Biochemist: What does the starting design look like, and how does it sit on its target, the Eubacteriales UPF0122 protein DDY70_04280?

Target: MFEKNMKIAYLLDFYGDVLDEKCARIMEAYYEDDLSLAEIAEGEKISRQGVRHIIKKGEEELSFLEEKLGLAAHYKELSALAEELSATAADLLSRGDQKTAEVLTDAAKTILNKGV

Starting binder: SPVAVLKRIIDRLKEFIKRIEELIAEAKASGDEKTAKILEKQKSLYQKIIEILEEAIEALENQ

The two are predicted to dock like this:
């Protein structure tokens, strides 16, 4: 049984653009659109075994990138920093400093943007 | 204090930038331009946030 690694869907958000286009399309279909191997094979006009092979290679590449770069692991700490900024913005707003509060709120939203 | 919180966040972002700069140097040394571009984009993001927070600190200190 070919098991779906839920962590891989998360890594696609950070590194999907590094994958070649066919691999990225198949990985998104499998992990984000939740298509079966049979459905992907039909759409790509290749065998189920070919789809499995492409997914496995993509998983290996994403795992290697995360081991090397750690961007997804960092996101949890970035989220905590964004929460601190939002709390500080709320405090400043309660003191009447709307301008600085808006700057910090926008900074928090920018931190949470998972742009790669 | 708000200023103290912002300074702590800036220090954490600077630590991230320092590690990212090391990874960029490694990627460029191995000819891995795709990895270097991803990392440079992340570095630029953190630097922009730091600049925004430094301006916010200056505004708070002039109140």
């Amino acid at each position: 049984m070919f098991e779906k690694n839920m962590k891989i869907a998360y890594l696609l958000d950070f590194y999907g653009d590094v994958l070649d286009e066919k691999c990225a399309r198949i990985m998104e279909a499998y992990y984000e659109d939740d298509l079966s191997l049979a459905e992907i094979a039909e759409g790509e006009k290749i065998s189920r075994q070919g789809v499995r092979h492409i997914i496995k290679k993509g998983e290996e590449e994403l795992s290697f990138l995360e081991e090397k770069l750690g961007l997804a692991a960092h996101y949890k700490e970035l989220s905590a920093l964004a929460e601190e900024l939002s709390a500080t913005a709320a405090d400043l707003l309660s003191r009447g400093d709307q301008k600085t509060a808006e700057v910090l709120t926008d900074a928090a939203k920018t931190i949470l943007n998972k742009g790669v | 204090s708000p200023v103290a919180v912002l300074k702590r966040i800036i220090d954490r972002l600077k630590e991230f930038i320092k590690r990212i700069e090391e990874l960029i140097a490694e990627a460029k040394a191995s000819g891995d331009e795709k990895t270097a571009k991803i990392l440079e984009k992340q570095k630029s993001l953190y630097q922009k946030i730091i600049e925004i927070l430094e301006e916010a600190i200056e505004a708070l200190e002039n109140q």

Structural biologist: It is a 63-residue, two-helix minibinder. Its first helix lays Ile9 and Phe16 along a target stretch including Leu78, Leu81 and Leu85, while its Arg8 and Arg12 pair with target Glu84 and Glu77. The second helix reaches target Val18, Leu69 and Ile111. All structures and effects here are computed predictions, with no laboratory measurement behind them.

Biochemist: With that as the template, what does L39W/L53Y do to the binder?

Structural biologist: Predicted affinity is lower. Trp39 adds target Tyr15 and Val18 to its Leu69 contact. Tyr53 hydrogen-bonds to target Thr110 and the Ala107 backbone but leaves Leu85. The binder shifts, and the new contacts apparently don't repay the rearrangement.

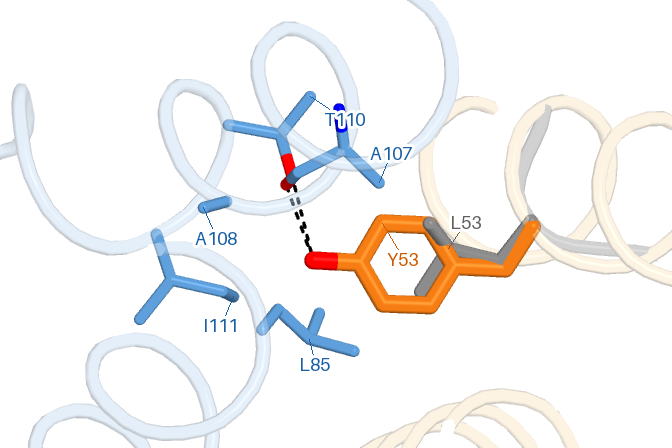
L53Y near target Leu85, Ala107 and Thr110, with the old binder overlaid on the new pose (old side chain gray, new orange, target blue). These views use one predicted model apiece and draw its polar contacts as dashes; the discussion ignores those that don't recur across predictions.

Biochemist: And V5Y/F16D?

Structural biologist: The predicted effect is strongly negative, and the binder cannot be placed reliably. In the template, Val5 only grazes the target, whereas Phe16 rests against target His74, Glu77 and Leu78. Aspartate would plausibly lose that packing and repel Glu77, though Tyr5 may contribute.

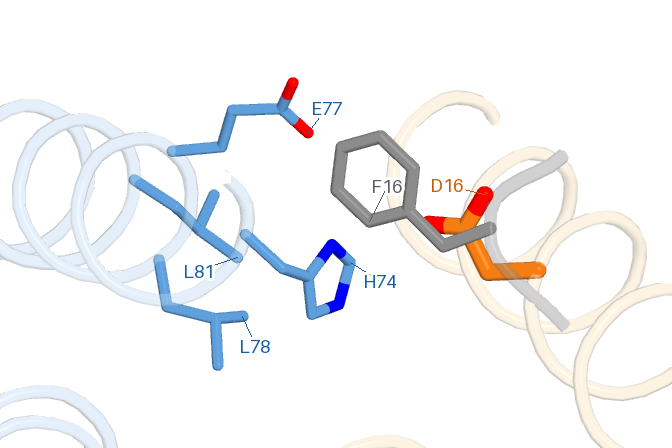
F16D with target His74, Glu77 and Leu78.

Biochemist: What about I9L/L39F?

Structural biologist: It is predicted to be very damaging, leaving no trustworthy pose. Ile9 normally meets target Leu81 and Leu85, and Leu39 meets target Leu69. Both replacements are hydrophobic, so shape may be the problem.

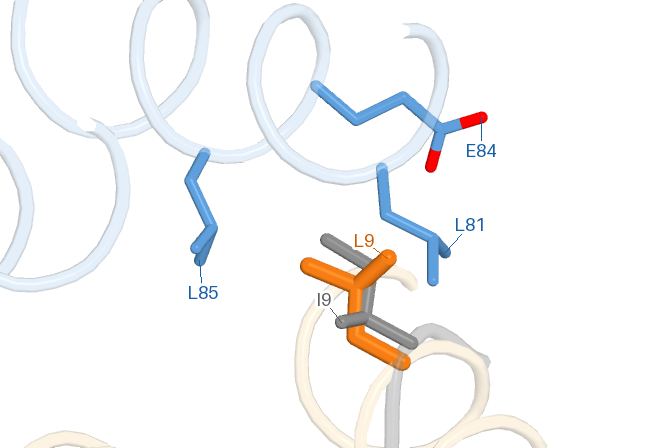
I9L with target Leu81 and Leu85.

Biochemist: How does R8H/F16K fare?

Structural biologist: Predicted affinity is far lower, and the placement is uncertain. Histidine is unlikely to preserve Arg8's salt bridge to target Glu84. Lys16 would complement target Glu77 in charge, but lacks the ring's broad hydrophobic face.

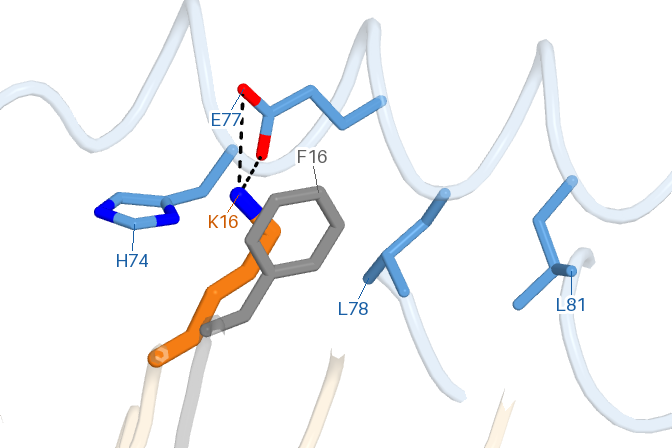
F16K with target His74, Glu77 and Leu78.

Biochemist: And L23M/L53W?

Structural biologist: Predicted affinity is higher, and this becomes the template. Met23 keeps the contact with target Leu69. Trp53 retains target Leu85, adds Ala107 and Ile111, and hydrogen-bonds to Thr110 and the Ala107 backbone. The binder shifts, bringing its Pro2 onto target Thr100 and Leu104. Unlike tyrosine earlier, tryptophan gains polar contacts while holding Leu85, which may explain the benefit.

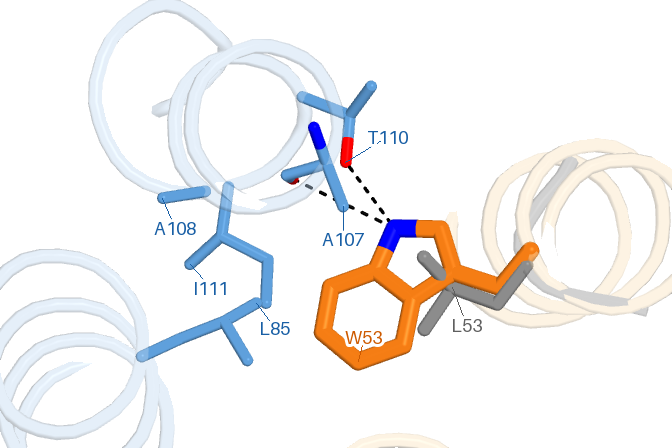
L53W near target Leu85, Ala107, Thr110 and Ile111, with the old binder overlaid on the new pose.

Biochemist: What happens with I9R/I52R?

Structural biologist: The predicted effect is severely negative. The binder adopts a different pose: Arg9 trades target Leu81 for a salt bridge with Asp17, and Arg52 leaves target Thr110 for Leu69 and the backbone of Glu67 and Lys68. The original site probably accommodates these charges poorly.

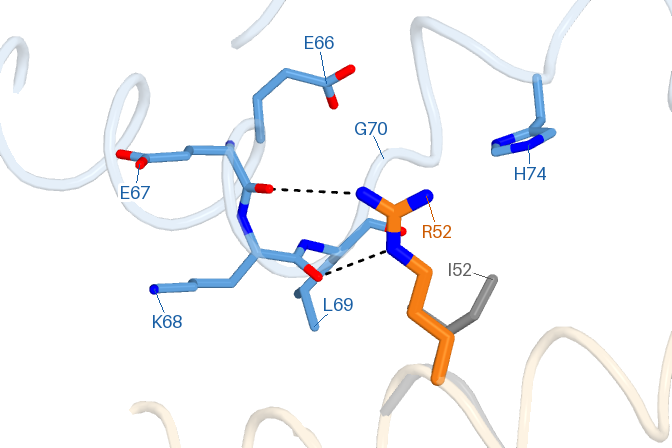
I52R near target Glu67, Lys68 and Leu69, with the old binder overlaid on the new pose.

Biochemist: And R12K/S44A?

Structural biologist: It is predicted to be tolerated, and the template stays. Lys12 preserves the salt bridge to target Glu77, and position 44 has no lasting target contact either way.

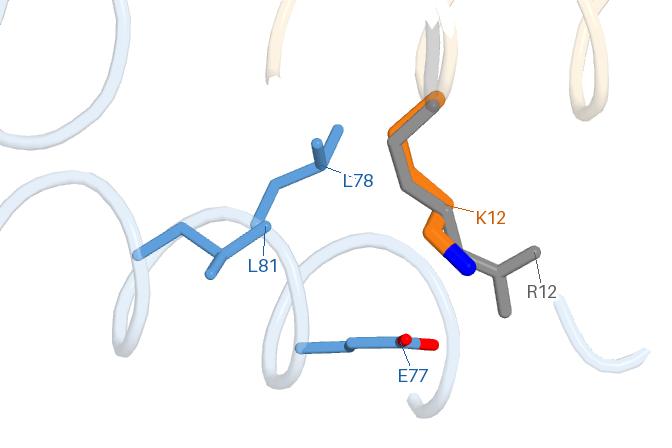
R12K with target Glu77 and Leu81.

Biochemist: What does M23Q/K41R do?

Structural biologist: It is predicted to be advantageous and becomes the template. Gln23 still lies against target Leu69 and now hydrogen-bonds to its backbone. Arg41 forms a salt bridge with target Asp17, where lysine had no steady partner. Either new polar contact could account for the gain.

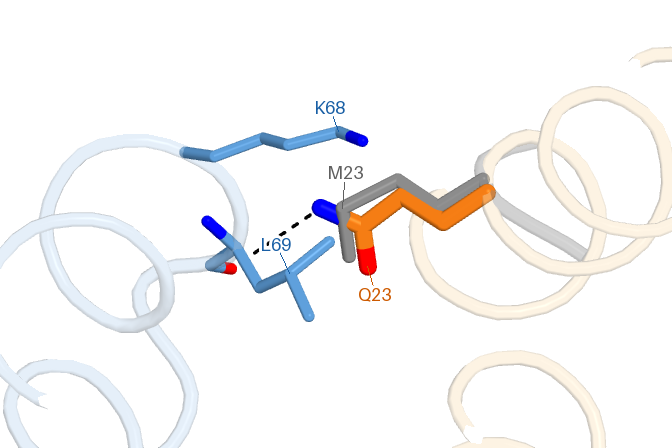
M23Q with target Lys68 and Leu69.

Biochemist: How about D11G/W53L?

Structural biologist: Predicted affinity is lower. Leu53 keeps only target Leu85, losing both hydrogen bonds, and the binder shifts, taking its Pro2 off target Thr100 and Leu104. Position 11 makes no steady contact, which points toward the missing tryptophan, although glycine could also weaken the helix.

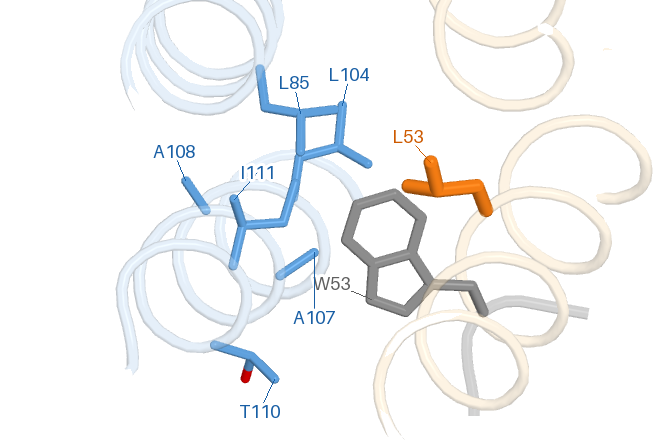
W53L with target Leu85, Ala107, Thr110 and Ile111.

Biochemist: And L13N/Y46F?

Structural biologist: This design is predicted to be highly damaging, with no dependable pose. In the template, Leu13 and Tyr46 both contact target Leu78, and Tyr46 also meets target Tyr75. A polar asparagine likely suits that greasy patch badly, but the lost hydroxyl may matter too.

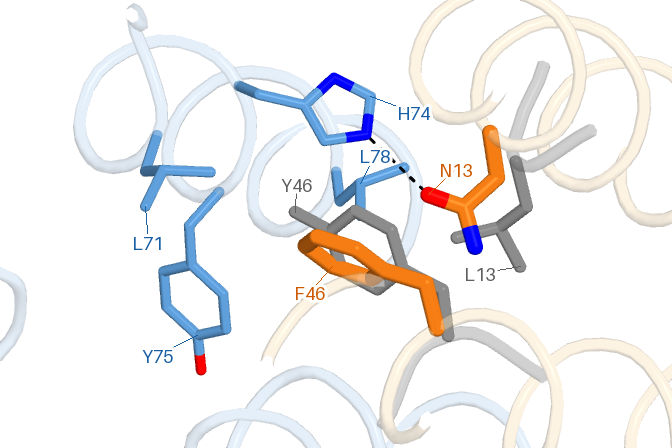
L13N/Y46F with target Tyr75 and Leu78.

Biochemist: What about R12K/T35V?

Structural biologist: The predicted effect is about neutral, so the template stands. Lys12 holds target Glu77 but gives up Leu81, suggesting that charge is what counts there. Val35 exchanges target Leu69 for Val18, one hydrophobic neighbor for another.

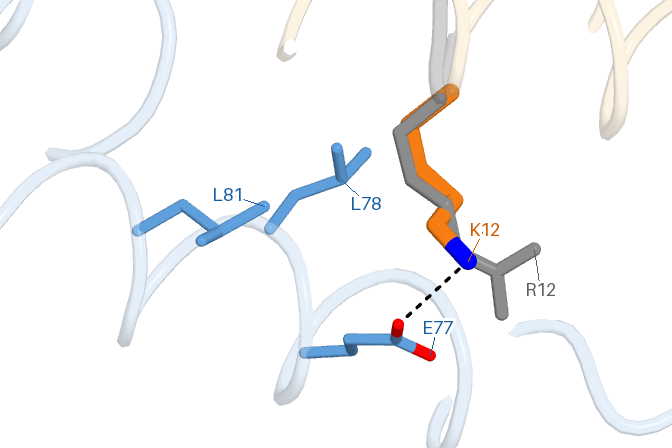
R12K with target Glu77, Leu78 and Leu81.

Biochemist: And F16L/W53L?

Structural biologist: The predicted effect is negative. Leu16 keeps target His74 and Leu78 but loses Glu77, while Leu53 touches only target Ala107. Binder Ile20 and Tyr46 also lose target Leu71 and Tyr75, respectively. Leucines seem to fill these sites less well than the rings.

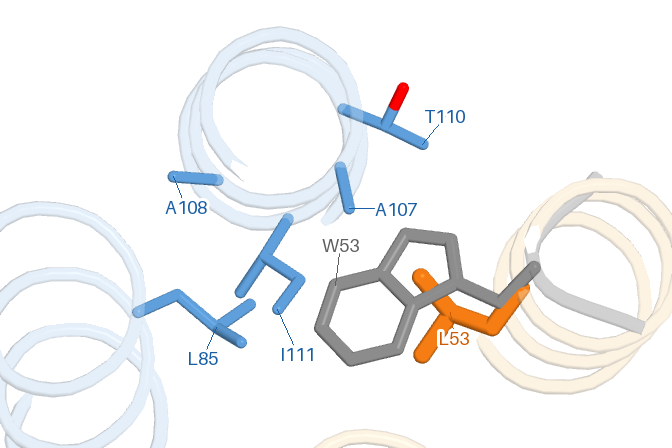
W53L with target Leu85, Ala107, Thr110 and Ile111.

Biochemist: How does T35V/Q42V come out?

Structural biologist: Predicted affinity is much lower, and no reliable pose emerges. Val35 was tolerated alongside Lys12, so suspicion falls on Val42. The template's Gln42 lies against target Phe14 and Leu71, and a short, branched valine may not reach them.

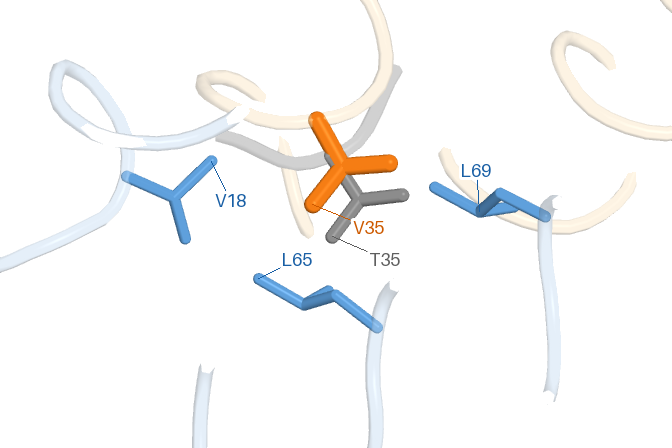
T35V with target Val18, Leu65 and Leu69.

Biochemist: And I38L/Q42N?

Structural biologist: It is predicted to be damaging. Leu38 keeps target Tyr15 and Val18 and adds Leu71, while Asn42 holds target Leu71 but loses Phe14. That again suggests length matters at 42, though neither mutation is isolated.

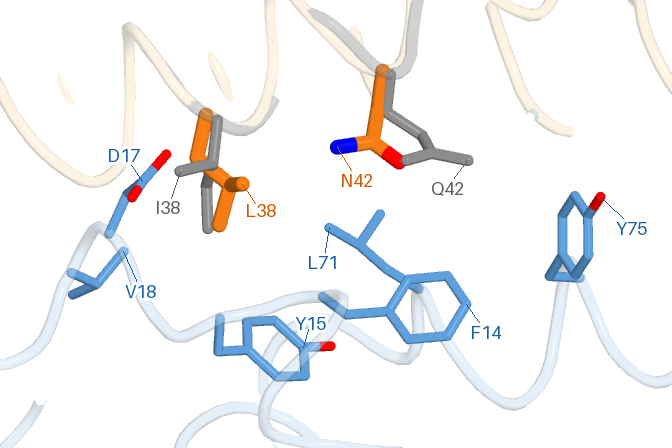
I38L/Q42N with target Phe14, Tyr15, Val18 and Leu71.

Biochemist: What does F16L/L45G do?

Structural biologist: Predicted affinity is far lower. Leu16 again loses target Glu77, and Gly45 gives up only glancing contacts with target Tyr75 and Lys114. Binder Lys34 also leaves target Val18. These small changes hardly explain so large a drop; glycine may destabilize the helix here.

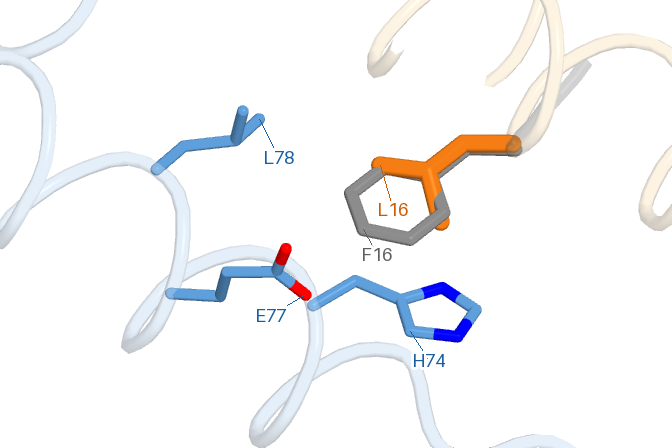
F16L with target His74, Glu77 and Leu78.

Biochemist: And V5T/K48G?

Structural biologist: Predicted affinity is essentially unchanged, and the template remains. Thr5, shaped much like valine, still meets target Leu85. Position 48 has no steady contact before or after, and glycine appears acceptable there.

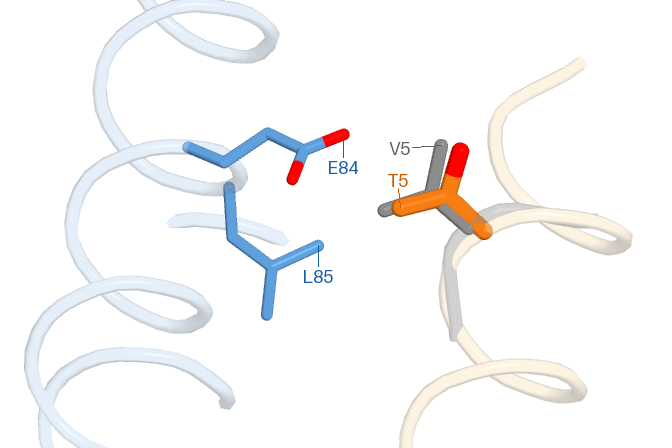
V5T with target Glu84 and Leu85.

Biochemist: What about K34M/L39M?

Structural biologist: The predicted effect is strongly negative. Met34 keeps target Val18 and adds Asp17, Met39 keeps target Leu71 and adds Leu69, and binder Ile20 loses target Leu71. The contacts don't account for the size of the loss, though removing a positive charge near Asp17 might contribute.

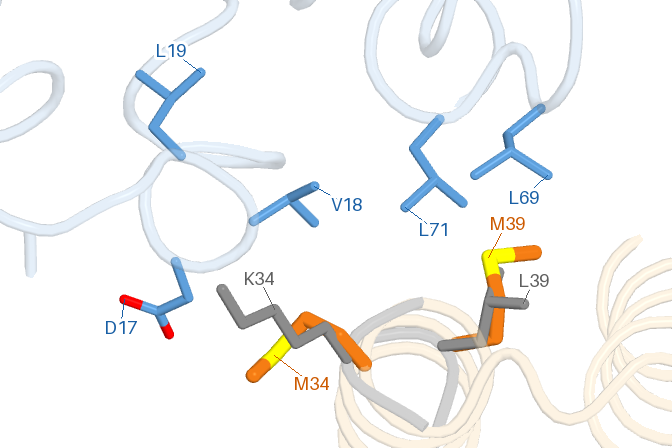
K34M/L39M with target Asp17, Val18, Leu69 and Leu71.

Biochemist: Which design is best overall?

Structural biologist: The one carrying L23Q/K41R/L53W, with a confidently modelled interface and far higher predicted affinity than the start.

Final binder: SPVAVLKRIIDRLKEFIKRIEEQIAEAKASGDEKTAKILERQKSLYQKIIEIWEEAIEALENQ

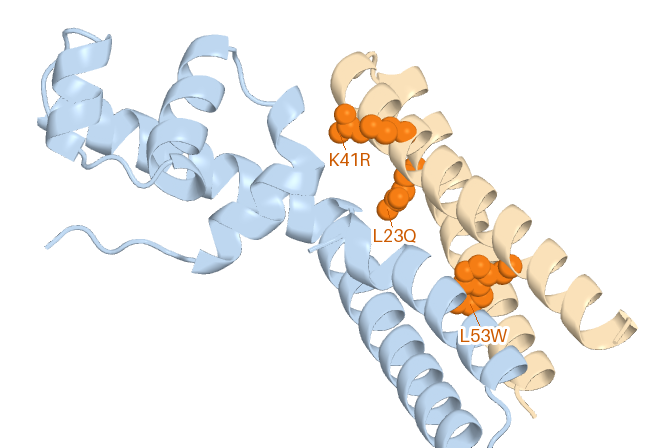
The final complex, with the target pale blue, the binder pale orange and side chains differing from the start as orange spheres.

Biochemist: So what does this target want from a binder?

Structural biologist: The predictions favor a hydrophobic core: binder Ile9, Leu13, Phe16 and Tyr46 covering the target from His74 to Leu81, and Leu39 against target Leu71. They favor tryptophan at 53, spanning target Leu85, Ala107 and Ile111 while hydrogen-bonding, and glutamine's reach at 42 toward target Phe14.

Around that core, they favor positive side chains at binder positions 8, 12 and 41, facing target Glu84, Glu77 and Asp17, and Gln23 bonding to the target's Leu69 backbone. Binder positions 5, 35, 44 and 48 accept some change.

Since the mutations came in pairs, individual blame is inferred, but the predictions argue against charged or polar residues at 9, 13 and 16, smaller side chains at 16, 42 and 53, glycine at 45, and replacing Leu39 or Lys34 merely to add contacts.